# Side-chain substitutions in a minibinder against the ClpB Clp R domain

The target is the Clp R domain of the chaperone protein ClpB from Wolinella succinogenes.

Target sequence: FEKMTHQLRETLEQALSLALHAKNPEVDLPHMAWALLINSTSILNQALNKMGVDKSALELEAKSLVDRLPQSSSLTKENIKISKRLADSLTQAEALGVKGGDKFIAVDTWLLANLKEEPLKSLFSKYLDVNELKKNLESIRGG

Starting binder sequence: SEELIRRFRPMRERITAYLFEALDRVEEAEANGASEEEIQRARDRFERILRAYMEVNRILDALEQ

Predicted structure:
């Protein structure tokens, strides 16, 4: 699972970049989702490919959610924050991972812990069965 | 207590800044072709700071309930 812990860090990096570009004062769940969808090798895209789901619509929806987030013309890299719901999502992922013996948060654990939380639930349920996505993520994780 | 909240809120803000700085250091090390050991040290530092952020956030969540 070393690959999946690196993937979480990479997702956070990309989410930060997306938030700065969009002038969003907080890095948030839509940025995380968009980052995972952009990365063609992410575990999310592996599950979507297995399900035959077209990621294009999901990418556009994630971008739409970002476009609706607050913007600040005074945003800098030094004053950007982590949103409460992103912080909570990391706490939820850690709690799930500790139960499974993980030493650090993996991106698959993060997805599994948070798929039922808004706005991720609404984002995915528009284009797929969230329970089926969860099963596919758990199947890939089983390795 | 309210006194602990006043202590931990600024700490969370400082740790957030450190976290984003640590992301920068990993990104720079990877982009500049640093040694694998150097990249791993930057990654380890990032992971430690993320754990610290989550611990302070957990403490604040408990105090603010």
């Amino acid at each position: 699972f070393e690959k999946m812990t690196h993937q979480l860090r990479e997702t956070l990096e990309q989410a930060l970049s997306l938030a700065l570009h969009a002038k969003n004062p907080e890095v948030d769940l839509p940025h995380m989702a968009w980052a995972l969808l952009i990365n063609s090798t992410s575990i999310l895209n592996q599950a979507l490919n297995k399900m035959g789901v077209d990621k294009s619509a999901l990418e556009l929806e994630a971008k739409s959610l970002v476009d609706r987030l607050p913007q600040s013309s005074s945003l800098t890299k030094e004053n950007i924050k982590i949103s409460k719901r992103l912080a909570d999502s990391l706490t939820q992922a850690e709690a799930l991972g500790v139960k499974g013996g993980d030493k650090f948060i993996a991106v698959d654990t993060w997805l599994l812990a948070n798929l039922k939380e808004e706005p991720l639930k609404s984002l995915f349920s528009k284009y797929l069965d969230v329970n089926e996505l969860k099963k596919n993520l758990e199947s890939i994780r089983g390795g | 207590s309210e006194e602990l909240i006043r202590r931990f809120r600024p700490m969370r803000e400082r740790i957030t800044a450190y976290l984003f700085e640590a992301l920068d250091r990993v990104e720079e090390a990877e982009a500049n072709g640093a040694s694998e050991e150097e990249i791993q040290r930057a990654r380890d530092r990032f992971e430690r700071i993320l754990r610290a952020y989550m611990e302070v956030n957990r403490i604040l969540d408990a105090l603010e309930q």

All structures and binding effects described here are computed predictions, which only experiments could confirm.

1. The substitution R51→F, in helix 2 of the binder, raises predicted affinity sharply over the starting design. The arginine forms a hydrogen bond to the backbone of target K103, whereas the phenylalanine rests against target F1, E2, K3, M4 and I105. An aromatic ring probably suits this patch because of the nonpolar side chains of F1, M4 and I105. The binder also shifts, so the gain may not be wholly local: its helix 1 gives up contacts with target I82 and R9 and gains others with L16 and L20. This variant becomes the best design so far.

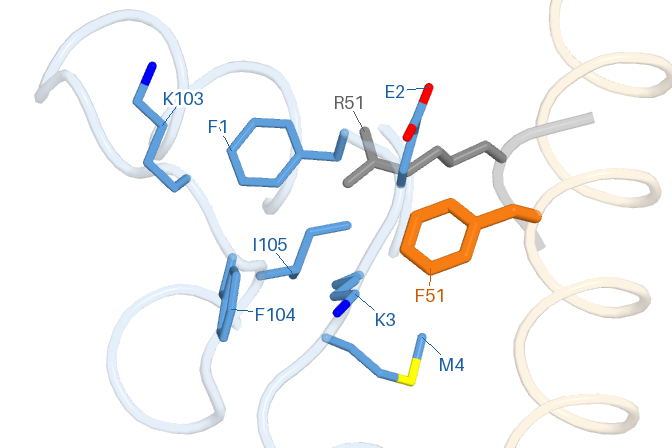
R51→F beside target F1, E2, K3, M4, K103 and I105, with the old side chain in gray, the new one in orange and target residues in blue. In every panel, a dashed line is a polar contact in that particular model; the text follows the consensus of the predictions, so the two can differ.

2. With Y53→F in helix 2, computed binding drops far below that of the best design so far. The tyrosine lies against target I82, and the phenylalanine touches both I82 and A87. Meanwhile, binder helix 1 regains contacts with target I82 and loses those it has just acquired with L16 and L20. Removing the hydroxyl may partly undo the new seating, although no hydrogen bond is seen that would explain why. Y53 stays.

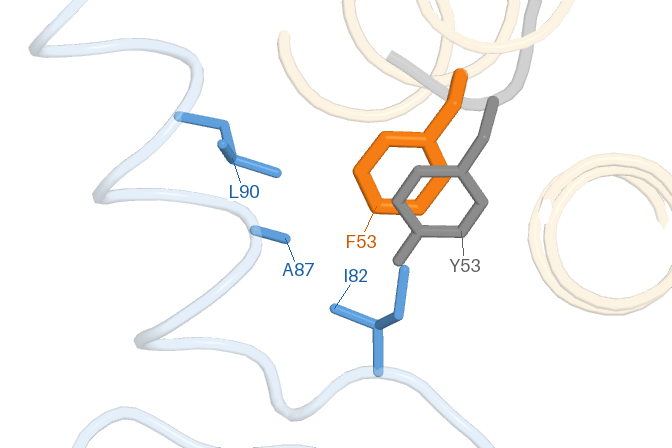
Y53→F with target I82, A87 and L90.

3. A variant combining Q40→H and E47→I, both in helix 2, scores far below the best design so far. Binder Q40 only grazes target H6, but E47 lies against target K3 and M4 and hydrogen-bonds to the M4 backbone. The variant cannot be placed reliably on the target, so its contacts are unknown. An isoleucine side chain cannot make that hydrogen bond, which is a plausible cost, but the effects of the two substitutions cannot be separated. Neither is kept.

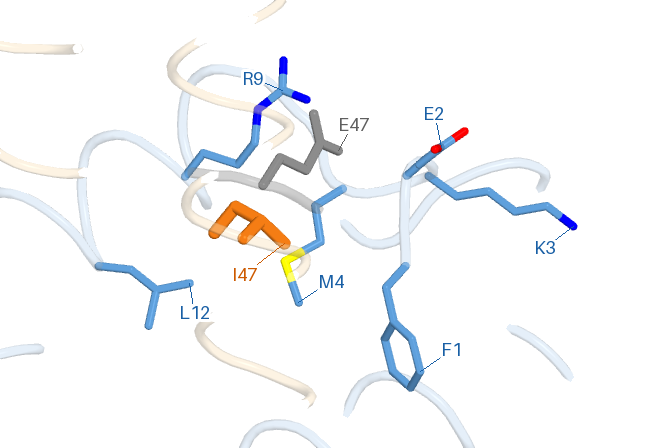
E47→I with target F1, E2, K3, M4, R9 and L12.

4. In helix 1, F20→I is expected to reduce affinity greatly. The phenylalanine spans a largely hydrophobic surface formed by target L16, L20, V27, K77 and I80. With isoleucine there, the prediction settles on no dependable binding arrangement. Isoleucine is also hydrophobic, but its shorter, branched side chain probably cannot cover the same area. F20 is retained.

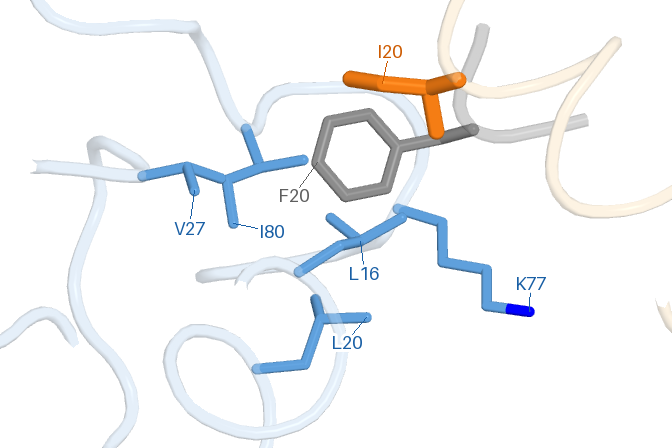
F20→I among target L16, L20, V27, K77 and I80.

5. Predicted affinity falls steeply with V26→W in helix 1. The valine makes only marginal contact with target E13, and the tryptophan variant has no well-defined position on the target. A lightly engaged residue does not necessarily have room to grow, and the bulky indole may crowd either the interface or the binder's own helices. The valine remains.

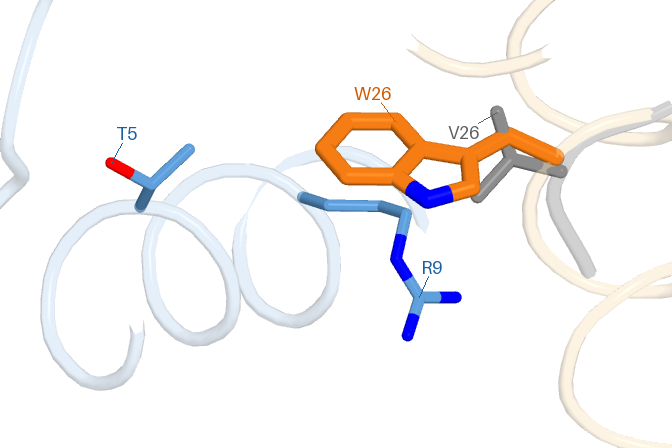
V26→W near target T5 and R9, with the previous binder superimposed on the new pose.

6. The helix 2 substitution M54→H sends computed binding far down. Methionine meets target L90 in a hydrophobic contact, while the histidine variant is too uncertainly placed for contacts to be assigned. A flexible, nonpolar chain presumably fits against leucine better than a rigid, polar ring does. The design keeps M54.

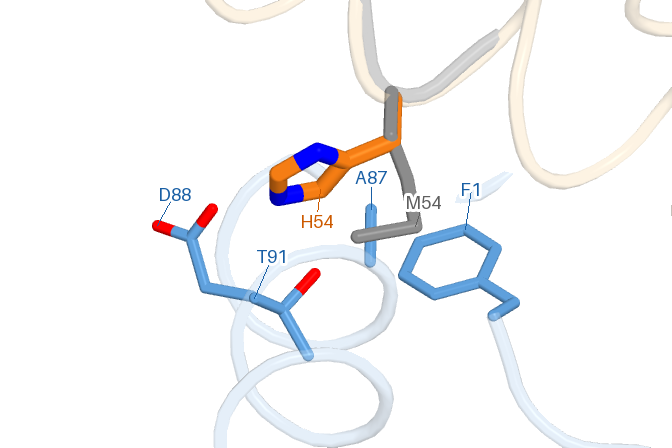
M54→H with target F1, A87, D88 and T91, the previous binder overlaid on the new pose.

7. Together, F46→N and N57→W in helix 2 are expected to reduce affinity by a wide margin. Binder F46 lies across target R9, E13 and L16, whereas N57 just brushes target A87. No trustworthy arrangement emerges for the variant. The small, polar asparagine may forfeit the ring's packing, the tryptophan may be too large, or both may contribute. The pair is discarded.

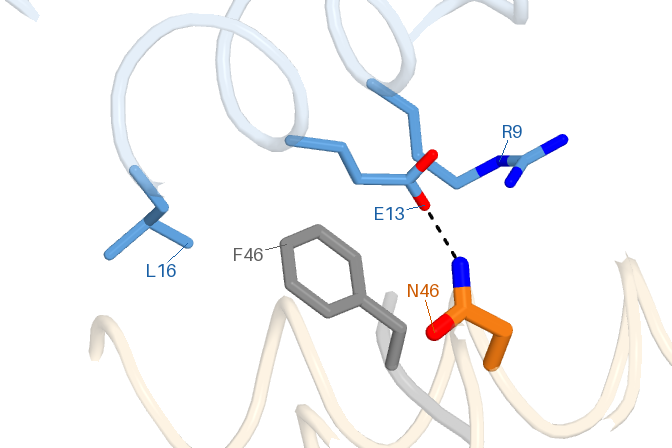
F46→N beside target R9, E13 and L16.

8. The F20→M variant, altered in helix 1, scores far below the best design so far. The ring that covers target L16, L20, V27, K77 and I80 is removed, and the binder's placement again becomes uncertain. Since both branched isoleucine and flexible methionine fare poorly, hydrophobicity alone seems insufficient here. The patch appears to favor a broad, flat ring, and F20 stays.

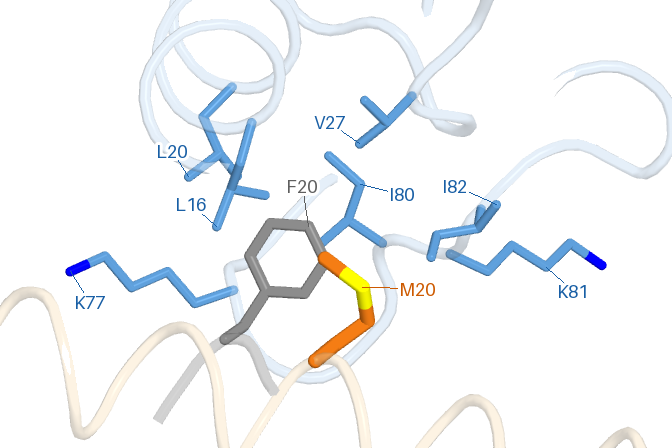
F20→M with target L16, L20, V27, K77, I80, K81 and I82.

9. Computed binding goes down sharply with V26→Y in helix 1. The valine's glancing contact with target E13 gives way to a complex that cannot be modelled with confidence. Tyrosine and tryptophan have the same effect, which suggests that this position has little tolerance for large aromatic side chains. V26 is kept.

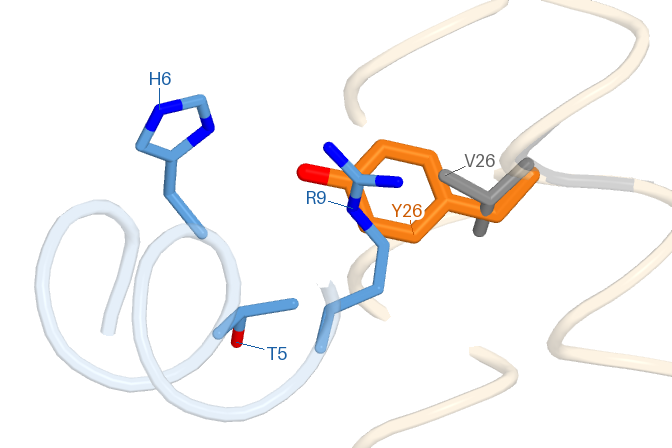
V26→Y near target T5, H6 and R9, with the previous binder superimposed on the new pose.

10. The substitution Q40→E in helix 2 is expected to enhance affinity. Where glutamine skims target H6, glutamate forms a salt bridge with target R9. Nearby, binder E47 also gains a salt bridge with target R9, and binder R43 gains one with target E13. Glutamine and glutamate are nearly the same size, so the benefit probably comes from placing negative charge near the target's arginine. This variant, carrying F51 and E40, becomes the best design so far.

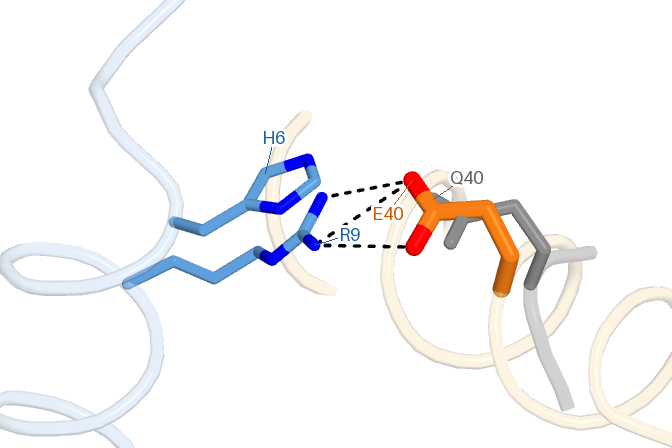
Q40→E with target H6 and R9.

11. When binder helix 1 receives both R9→E and T16→L, predicted affinity falls a long way. Binder position 9 has no persistent contact with the target in either form. At position 16, the threonine's faint contacts with target I80 and K81 become firmer leucine contacts with K81 and I82. However, the salt bridge from binder R43 to target E13 disappears, as does the packing of binder F46 and E47 against target L12 and R9, respectively. A local gain on helix 1 may thus come at the expense of helix 2, though neither substitution can be blamed alone. Both are dropped.

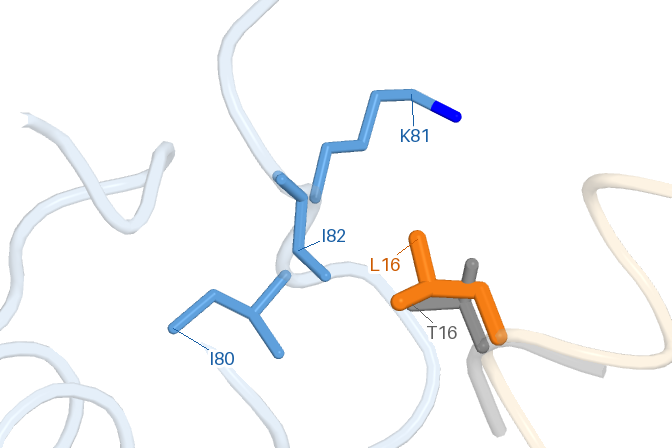
T16→L beside target I80, K81 and I82.

12. Near the end of helix 2, A62→V leaves computed binding essentially unchanged. Neither alanine nor valine makes lasting contact with the target, which probably explains why the extra bulk matters so little. The best design so far keeps A62.

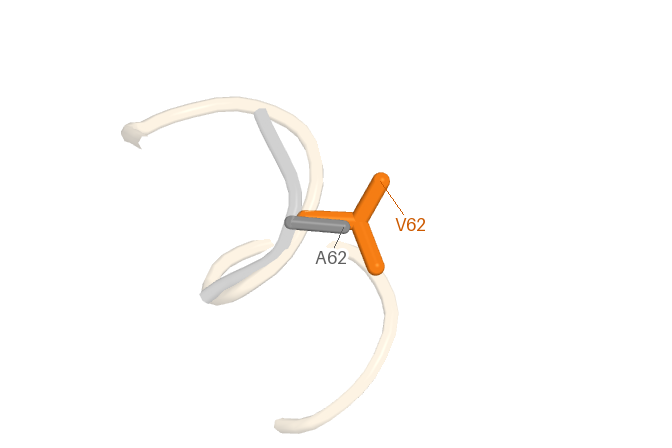
A62→V, with no target residue near enough to be drawn.

13. Predicted affinity rises with A17→R in helix 1 and R43→H in helix 2. The alanine has no stable target contact, but the longer arginine reaches target E78, whose charge is complementary, although no salt bridge is seen. Binder R43 forms a salt bridge with target E13 but also sits against the like-charged target R9. Histidine, which is mostly uncharged at neutral pH, gives up that bridge and keeps the contact with R9. The gain could reflect the new contact, reduced repulsion or both. The two substitutions join F51 and E40 in the best design so far.

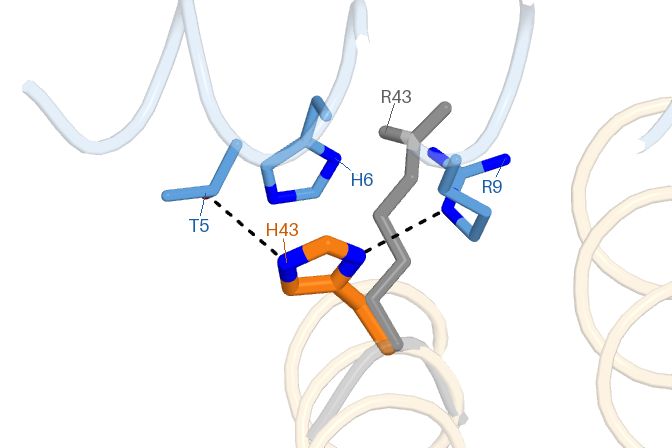
R43→H near target T5, H6 and R9, with the previous binder overlaid on the new pose.

14. With H43→S in helix 2, the variant scores far below the best design so far. Histidine rests against target R9, whereas serine scarcely reaches target F1 and R9. Binder E40, D44 and F46 pick up contacts with target F1 or M4, but F46 leaves target L12, and binder R58 loses its salt bridge with target E94. Serine also avoids repelling R9, so removing positive charge seems insufficient unless the side chain is large enough to maintain contact. H43 stays.

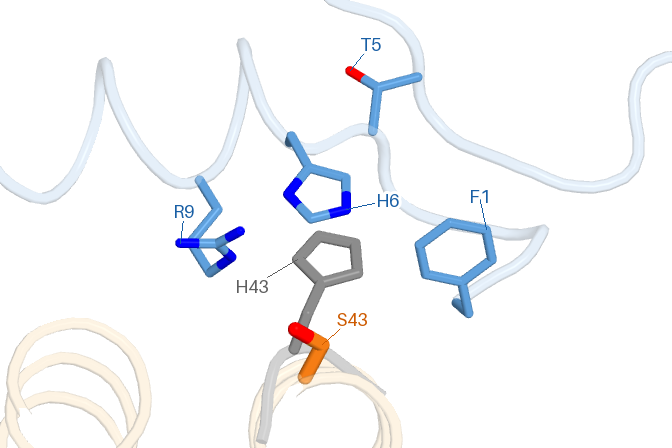
H43→S with target F1, T5, H6 and R9.

The best design overall is variant 13, which carries A17→R, Q40→E, R43→H and R51→F. Its computed binding is far above that of the starting design, and its interface is predicted with confidence.

Final binder sequence: SEELIRRFRPMRERITRYLFEALDRVEEAEANGASEEEIERAHDRFERILFAYMEVNRILDALEQ

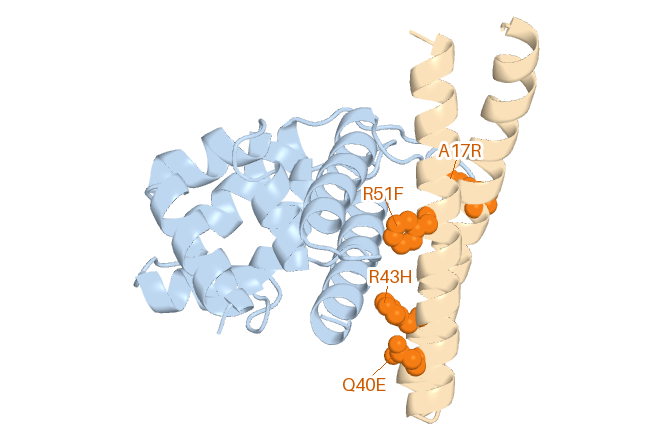
The final complex, with the target in pale blue, the binder in pale orange and side chains that differ from the start as orange spheres.

Against this target, the predictions favor an interface built on aromatic and other hydrophobic side chains. On helix 1, binder F20 covers target L16 and I80, with binder L23 also meeting L16. On helix 2, F46 meets target L12, F51 meets target I105, Y53 meets target I82 and A87, and M54 meets target L90. Phenylalanine at position 51 gives the largest predicted gain.

Around these contacts, the predictions favor complementary charge: binder D24, R58 and D61 form salt bridges with target K77, E94 and K84, respectively. Near target R9, they prefer glutamate at binder position 40, although its salt bridge is not among the final design's contacts, and histidine at position 43. That histidine's advantage over arginine is seen only together with binder R17, which lies against target E78.

The predictions disfavor replacing binder F20 with isoleucine or methionine, removing the hydroxyl of Y53, and placing histidine at position 54, serine at 43 or a large aromatic at 26. They also argue against the paired substitutions of variants 3, 7 and 11, whose individual effects remain unresolved. A new contact is best judged together with whatever the rest of the interface loses in making it.